A protein surface that mixes exposed hydrophobic groups with acidic side chains poses a double problem: a binder has to cover the greasy parts while leaving each nearby charge either in water or beside a suitable partner. The target here, a DUF3800 domain-containing protein from Kordiimonadales, presents such a surface to a 65-residue minibinder. All structures and binding outcomes below are computational predictions, not measurements.

Target sequence: MKLAYLGEAKTGGEPWAVAVLVIADPDRHWPAVDKAFVQIRKAHLMPKDRATCTFNPKEIFHGSGTFARDRYEFETRLALLEALTSLPTALGLKLFVAAVPAENCTQEDARTLVLEAYETEEAVALVTDTESSLKASPIGPPLMADRATSPLLQLADIVAFIAKRAAAEKEDTMELYERLLPAFA

Starting binder sequence: MGEHFLFHLGKNFDEFREIVEAIEADPELMEEYDITPEQFRRMKRVLPKALEIVERVEREERERQ

In silico complex, binder last:
Amino acid sequence: MKLAYLGEAKTGGEPWAVAVLVIADPDRHWPAVDKAFVQIRKAHLMPKDRATCTFNPKEIFHGSGTFARDRYEFETRLALLEALTSLPTALGLKLFVAAVPAENCTQEDARTLVLEAYETEEAVALVTDTESSLKASPIGPPLMADRATSPLLQLADIVAFIAKRAAAEKEDTMELYERLLPAFA
Amino acid sequence: MGEHFLFHLGKNFDEFREIVEAIEADPELMEEYDITPEQFRRMKRVLPKALEIVERVEREERERQ
């Protein structure tokens, strides 16, 4: 049984709105991703941050919240993002992505396209933590999950952030996007 | 365009449509475009919905005039 984990990247003033699905078997992939997250926290975070850190890609990249610039230099934050973006390929996760122009399209348009691309695949439900995703989905009834306790939702957000930057042709994260390419369907 | 163009509506929509139409006419082009049969099925499935979005955008632009 597989689930589709929805990640979305929407920022005002940005040229692209992006939606991502991470397709995972929770029995097989959840323990693997969770273990990898524990190891990544140990390798990159100060001990005081390891126990409850939620990986928010905007906070990591821009240096805010837990990842404030006075505690984590950009090179450390980028190495963290690199480790996280290497996981889909390393663990055999399948990814779907859709990007629409933010000028005249909505996040819902991106979500509609990525769900349409996936409709005939194996997942039996959509997993999300946002109220805008509570409407019935073509995959099945949406399941609400807490991002803080869902490594797969956090990973979906990370992929969406990197894909949005790649769509905008941002050089400093393009190599990270390239690490995802083998995992895209 | 990169290998991720498959779902970049608005940047590559005309190319996306043309690729789907070309492969429908000549399935051997799938290999030339480096597109698997599974990917092509998804492109064909997405195309009508993408057209609906483009038509909505164009209609809204005309009404803005």
């Amino acid at each position: 049984m597989k689930l589709a984990y929805l990640g979305e990247a929407k920022t005002g003033g940005e040229p692209w709105a992006v939606a991502v699905l991470v397709i995972a078997d929770p029995d097989r992939h959840w323990p693997a991703v969770d273990k990898a997250f524990v190891q990544i926290r140990k390798a990159h975070l100060m001990p005081k941050d390891r126990a409850t850190c939620t990986f928010n890609p905007k906070e990591i990249f821009h240096g805010s919240g837990t990842f404030a610039r006075d505690r984590y230099e950009f090179e450390t934050r980028l190495a963290l993002l690199e480790a996280l973006t290497s996981l889909p390929t390393a663990l055999g996760l399948k990814l779907f992505v859709a990007a629409v122009p933010a000028e005249n399209c909505t996040q819902e348009d991106a979500r509609t396209l990525v769900l349409e691309a996936y409709e005939t695949e194996e997942a039996v439900a959509l997993v999300t933590d946002t109220e805008s995703s509570l409407k019935a989905s073509p995959i099945g009834p949406p399941l609400m999950a807490d991002r803080a306790t869902s490594p797969l939702l956090q990973l979906a957000d990370i992929v969406a952030f990197i894909a949005k930057r790649a769509a905008a042709e941002k050089e400093d994260t393009m190599e990270l996007y390239e690490r995802l390419l083998p995992a895209f369907a | 365009m990169g290998e991720h163009f498959l779902f970049h509506l608005g940047k590559n929509f005309d190319e996306f449509r043309e690729i789907v139409e070309a492969i429908e006419a000549d399935p051997e082009l799938m290999e030339e475009y480096d597109i698997t049969p599974e990917q092509f099925r998804r492109m064909k499935r997405v195309l009508p919905k993408a057209l609906e979005i483009v038509e909505r955008v164009e209609r809204e632009e005309r009404e803005r005039q």

The starting binder relies mostly on its third helix. Its V46, K49 and I53 lie along the target helix spanning D109 to A117, while its E38, R42 and R56 form salt bridges. Nearby, binder F7, in a strand, rests against target V97. Every change is made in the binder, and each round is compared with the best design so far.

## Round 1: E38L and R56H

Together, E38L and R56H are strongly disfavored by the calculation. Beforehand, binder E38 pairs with target K94, and binder R56 with target D109. The variant cannot be placed reliably, but leucine is uncharged and histidine mostly neutral, so the loss of salt bridges is a plausible cause.

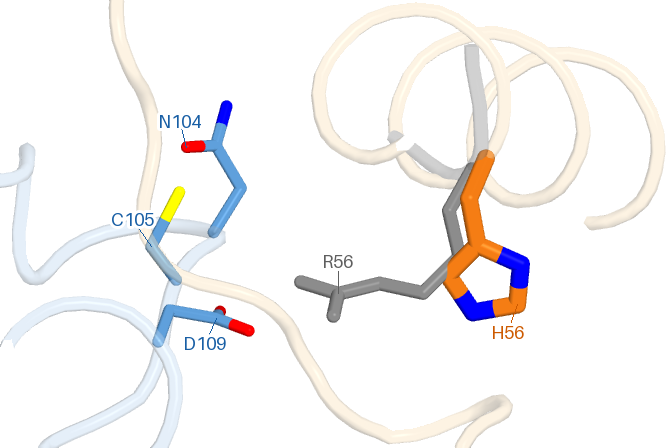
R56H is overlaid on the earlier pose near target N104, C105 and D109, with the old side chain gray, the new one orange and target residues blue. In every panel, a dashed line is a polar contact in that particular model; the discussion ignores those that don't recur across predictions.

## Round 2: L9F and Q39M

With L9F and Q39M, the modelled interaction stays about the same. Binder L9 lies against target L113, whereas F9 only grazes target W16 and A99. Methionine gives up the hydrogen bond from binder Q39 to the backbone of target A185. Neither original contact appears decisive in this pose.

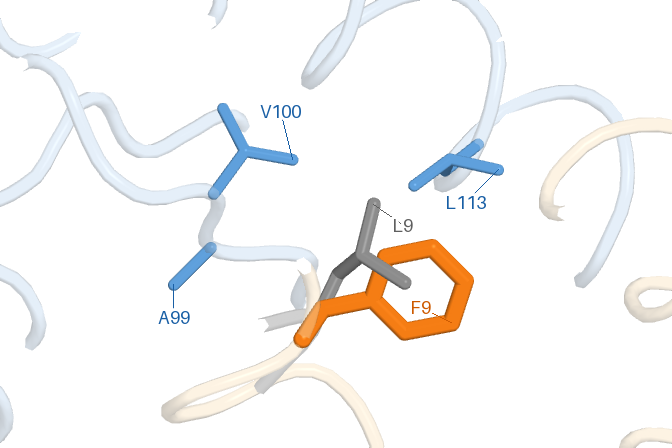
L9F is shown with target A99, V100 and L113.

## Round 3: H4L and R45A

The predicted effect of H4L and R45A is neutral. Binder H4 has no stable contact, and leucine merely brushes target A99. Alanine removes the hydrogen bonds from binder R45 to target T120 and the backbone of target E116 and A117. The contacts do not explain why this costs so little.

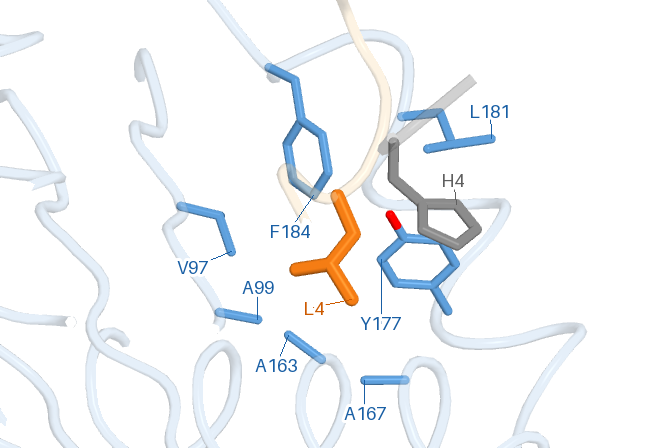
H4L appears among target V97, A99, Y177 and L181.

## Round 4: E3K and E38Q

E3K and E38Q are expected to make little difference. Binder position 3 loses only a faint contact with target L181. At position 38, glutamine trades the salt bridge to target K94 for a hydrogen bond to target E122 and removes a like charge near target E121, effects that may cancel.

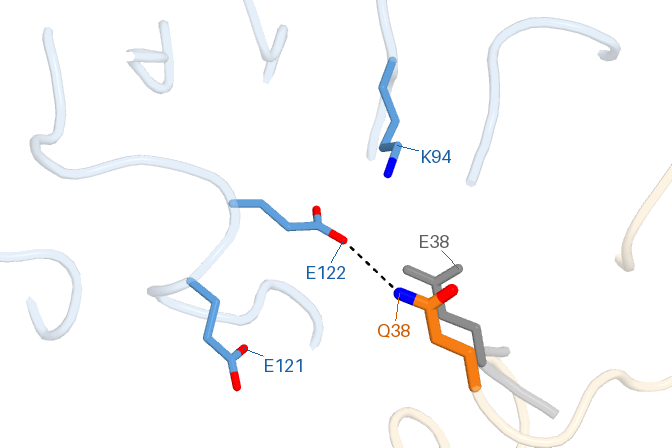
E38Q is drawn beside target K94, E121 and E122.

## Round 5: I53F and E61Y

After I53F and E61Y, the modelled interaction gets weaker. Binder I53 sits against target D109 and L113, while binder E61 hardly reaches target N104. No dependable pose emerges for the variant. An aromatic ring may fit poorly at position 53, though the tyrosine could also contribute.

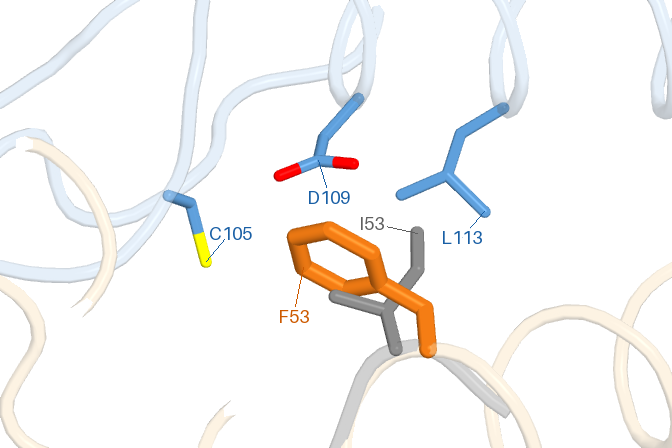
I53F is overlaid on the earlier pose beside target C105, D109 and L113.

## Round 6: E3Y and E61N

The calculation neither favors nor disfavors E3Y with E61N. Binder E3 only skims target L181, whereas tyrosine settles against target A117 and A185; position 61 remains in marginal contact with target N104. The extra packing brings no clear predicted gain.

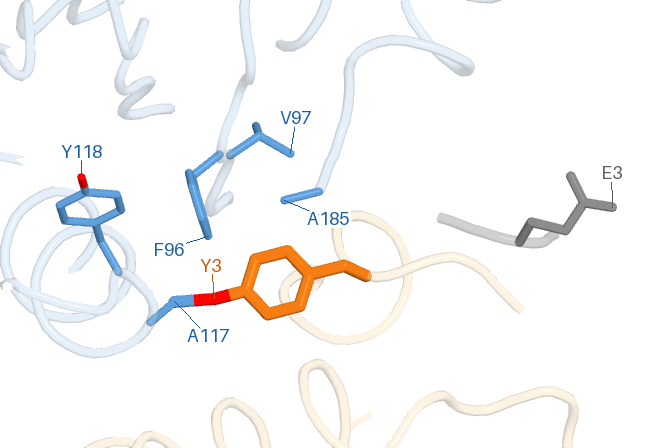
E3Y is shown near target F96, A117 and A185, with the old binder overlaid on the new pose.

## Round 7: V46A and K49M

V46A and K49M are expected to hurt. Binder V46 covers target E116 and A117, and binder K49 lies across target T112 and L113. The variant's placement is uncertain, but alanine probably leaves a gap, and methionine removes a positive charge from an acidic neighborhood.

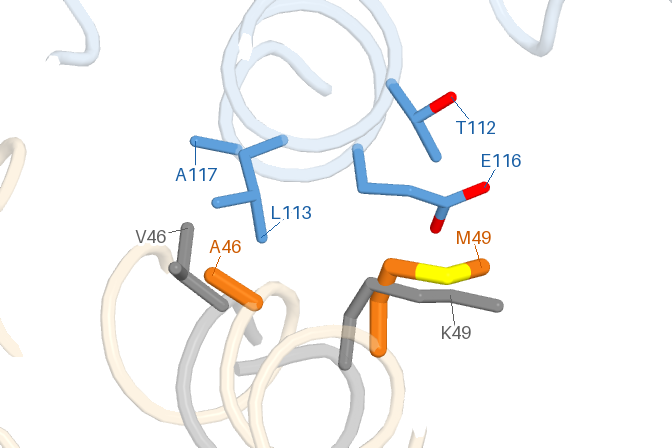
V46A and K49M appear with target T112, L113, E116 and A117.

## Round 8: R45Y and I53L

For R45Y and I53L, the predicted effect is strongly negative, and no reliable pose is found. Since removing the R45 side chain is tolerated in round 3, lost hydrogen bonds seem an insufficient explanation. Tyrosine may crowd the region around target E116, or leucine may match target D109 and L113 less well than the beta-branched isoleucine.

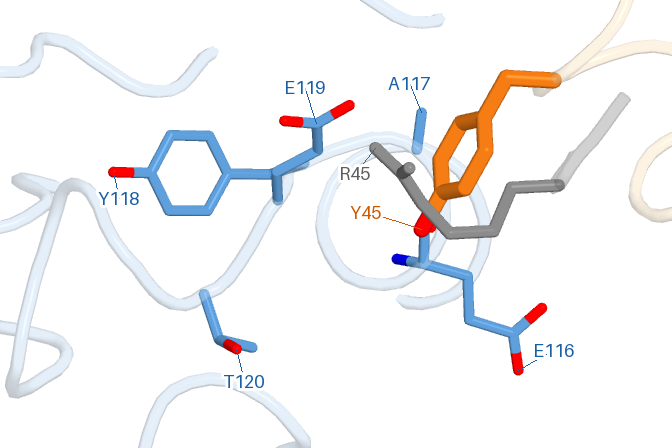
R45Y is drawn with target E116 through T120.

## Round 9: L9Q and K11R

L9Q and K11R leave predicted binding essentially level. The binder loses the packing of L9 on target L113 and the contacts of K11 with target W16 and E169. As the pose shifts, binder R45 gains a salt bridge to target E116, which may compensate. The starting sequence remains the best design so far.

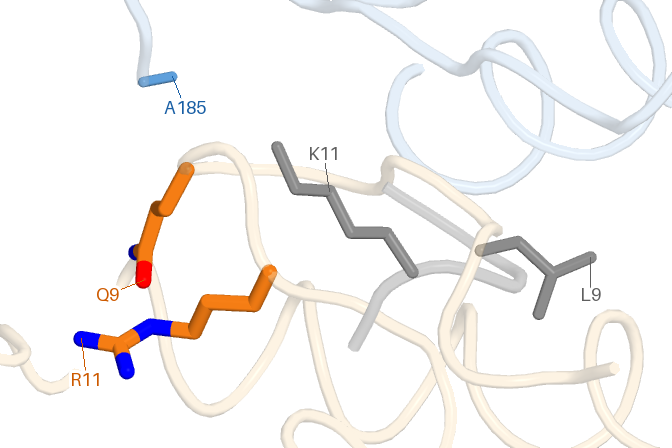
L9Q and K11R are shown with target A185, the old binder overlaid on the new pose.

## Round 10: H4N and L6A

With H4N and L6A, the modelled interaction gets stronger. Neither old side chain holds a steady contact. Binder N4 now hydrogen-bonds to the backbone of target L95 and L180 and rests against target L95 and L181, while binder A6 lightly touches target V97, Y177 and L181.

The pose shifts, and binder F5 gains backbone hydrogen bonds to target L95 and V97, along with packing on target F96. This is the pattern of two paired beta strands. Asparagine may anchor the strand while alanine lets it approach, although their contributions are not separated. Both changes are carried forward.

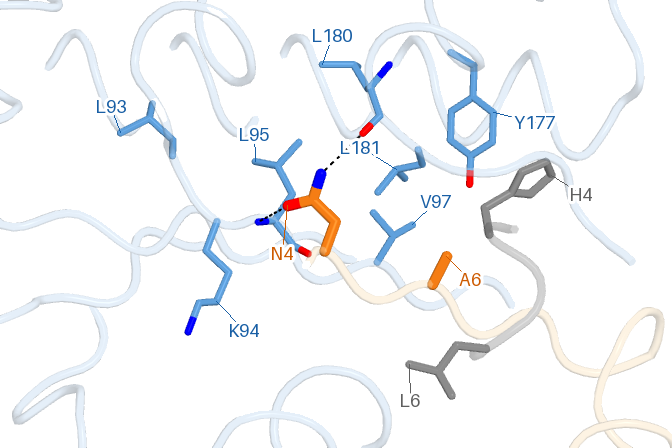
H4N and L6A appear near target L95, V97, L180 and L181, with the old binder overlaid on the new pose.

## Round 11: F5W and F7Y

F5W and F7Y are expected to hurt badly. In the best design so far, both phenylalanines pair through their backbones with the target strand, with F5 against target F96 and A117 and F7 against target L113. In the shifted variant, binder W5 has no steady contact, binder Y7 hydrogen-bonds to the backbone of target A163 and A167, and binder N4 loses its hydrogen bonds. The larger, more polar rings seem to disrupt the pairing.

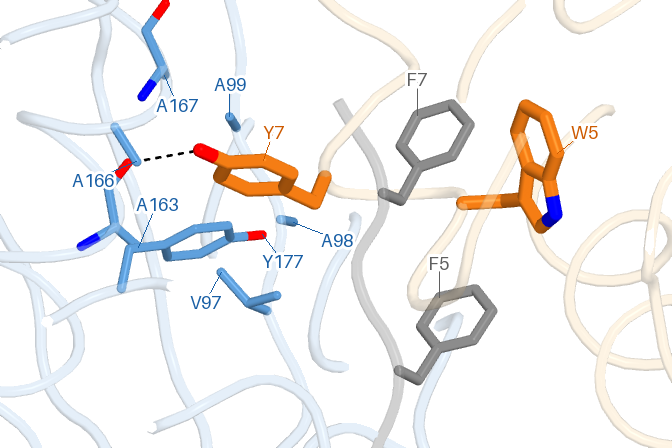
F5W and F7Y are drawn with target V97, A99, A163 and A167.

## Round 12: F7L and P37E

The predicted effect of F7L and P37E is negative. Binder L7 keeps the backbone hydrogen bond to target A99 but loses that to V97 and the packing on target L113. Position 37 has no steady contact in either form. This points toward the missing ring, though replacing proline could affect the binder's own fold.

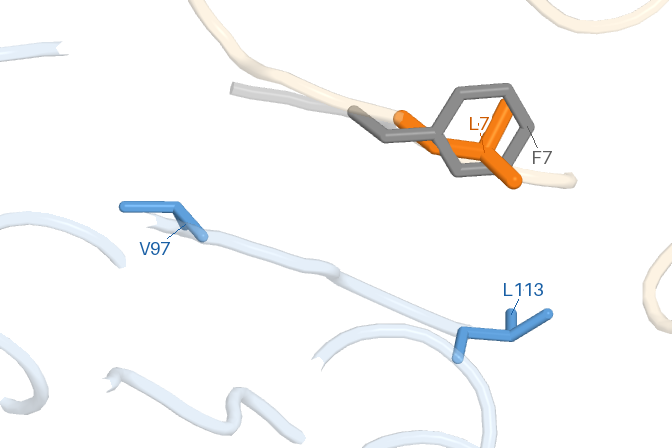
F7L is shown with target V97 and L113.

## Round 13: F5V and R45S

F5V with R45S makes the modelled interaction much weaker and leaves the pose unresolved. Valine probably cannot span target F96 and A117 as binder F5 does. Serine also lacks the reach of binder R45, which here hydrogen-bonds to the backbone of target E116 and Y118.

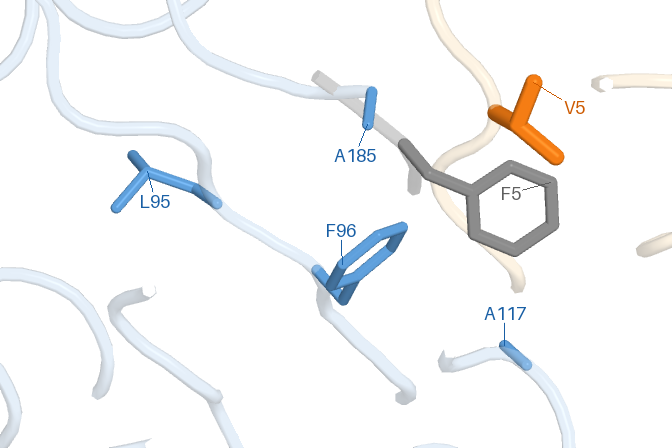
F5V appears beside target L95, F96, A117 and A185.

## Round 14: F5L and A50L

F5L and A50L are heavily disfavored by the calculation, which yields no trustworthy placement. Leucine keeps position 5 hydrophobic but offers no flat ring to target F96. Binder A50 just reaches target L113, so a larger residue there might instead push the helices apart.

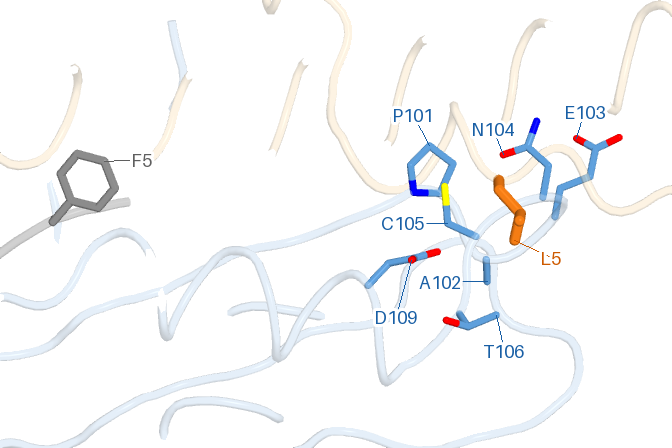
F5L is overlaid on the earlier pose, with target P101, N104, C105 and D109 drawn.

## Round 15: A6L and R41M

A6L and R41M have a large negative predicted effect. The restored binder L6 presses on target V97, the pose shifts, and binder N4 loses its hydrogen bonds to target L95 and L180. This fits a need for a small residue at position 6, but methionine also removes the salt bridge from binder R41 to target E119.

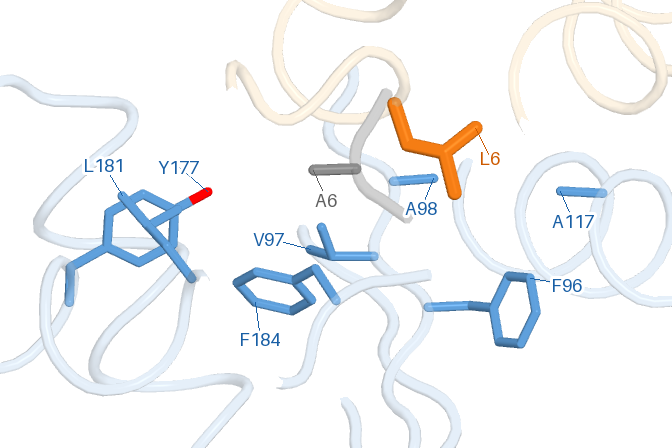
A6L is shown among target V97, Y177, L181 and F184.

## Round 16: F7Q and R42Q

Under F7Q and R42Q, the modelled interaction becomes far weaker. Binder F7 contacts target L113, and binder R42 lies on target F96 and A117. With no credible pose for the variant, the cause is uncertain; lost packing may outweigh any relief of repulsion between binder R42 and target K94.

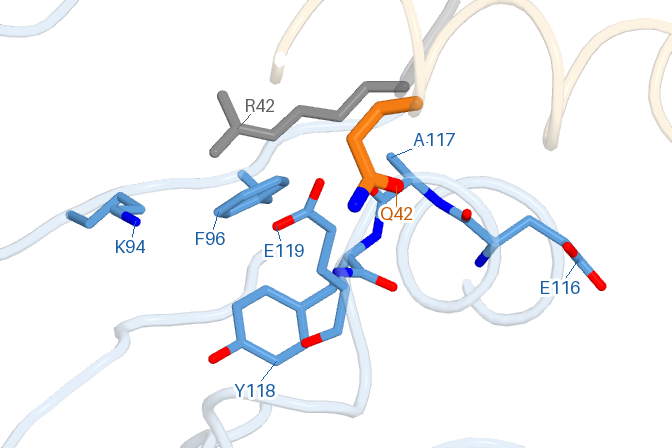
R42Q is overlaid on the earlier pose near target K94, F96 and A117.

## Round 17: R41T and I53S

R41T and I53S are expected to hurt greatly, and the variant has no well-defined position. Threonine cannot reproduce the salt bridge from binder R41 to target E119, while small, polar serine is probably a poor substitute for binder I53 against target D109 and L113.

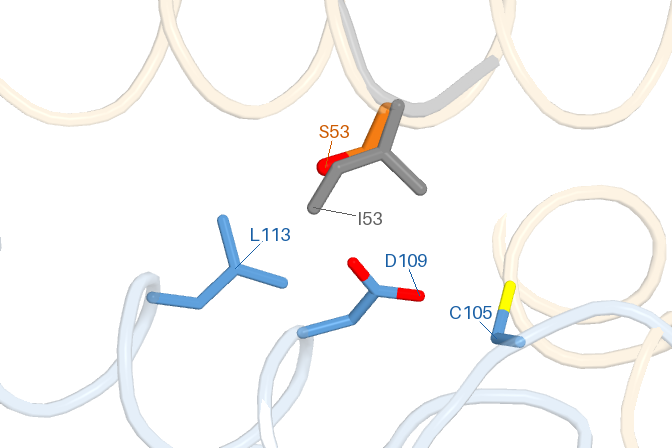
I53S is overlaid on the earlier pose next to target C105, D109 and L113.

## Round 18: H8N and I35V

H8N and I35V are strongly favored by the calculation. Binder H8 touches target A99 and F184, whereas N8 touches target A99 and W16. Position 35 has no steady contact before or after, and binder R42 loses its packing on target A117. The smaller amide may fit better beside the paired strands, or valine may act within the binder, but the contacts do not explain so large a gain. Both changes are kept.

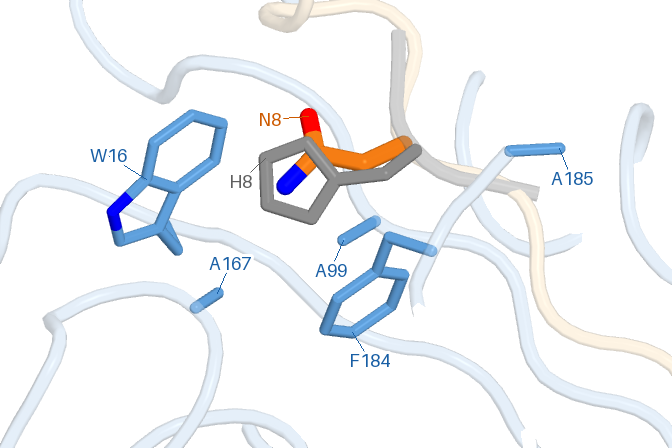
H8N is drawn with target W16, A99 and F184.

## The final design

The best design overall carries H4N, L6A, H8N and I35V. Its modelled interaction is far stronger than that of the start, and its interface is predicted with confidence.

Final binder sequence: MGENFAFNLGKNFDEFREIVEAIEADPELMEEYDVTPEQFRRMKRVLPKALEIVERVEREERERQ

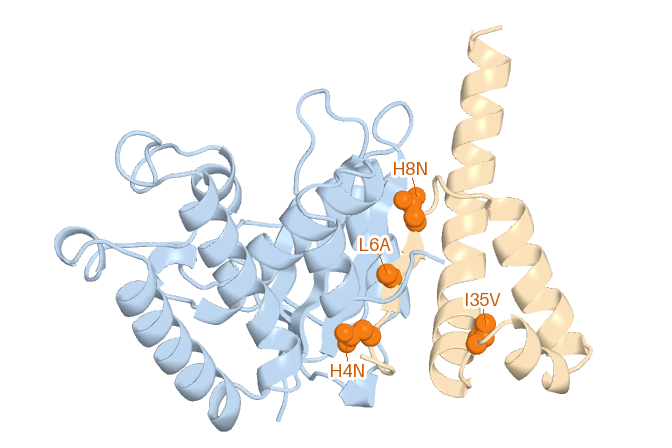
The whole final complex shows the target in pale blue and the binder in pale orange, with side chains that differ from the start as orange spheres.

## What this target wants

The predictions favor a binder strand that pairs with target L95, V97 and A99 through the backbones of binder F5, F7 and the adjoining L9. They favor phenylalanine at positions 5 and 7, facing target F96, A117 and L113. Around these rings, the preferred combination is compact: asparagine at 4 to bond with the target backbone, alanine at 6, and asparagine at 8, tested only together with valine at 35.

The binder's third helix supplies the other half of the interface. V46, K49 and I53 cover the target helix around L113, while R41 and R45 pair with target E119, R42 with target E122, and R56 with target D109.

The predictions argue against replacing either phenylalanine, enlarging position 6, altering I53, or stripping packing and positive charge from the helical face. Because all changes come in pairs, the evidence is firmest at binder positions 5, 7 and 53, where every variant tried is disfavored.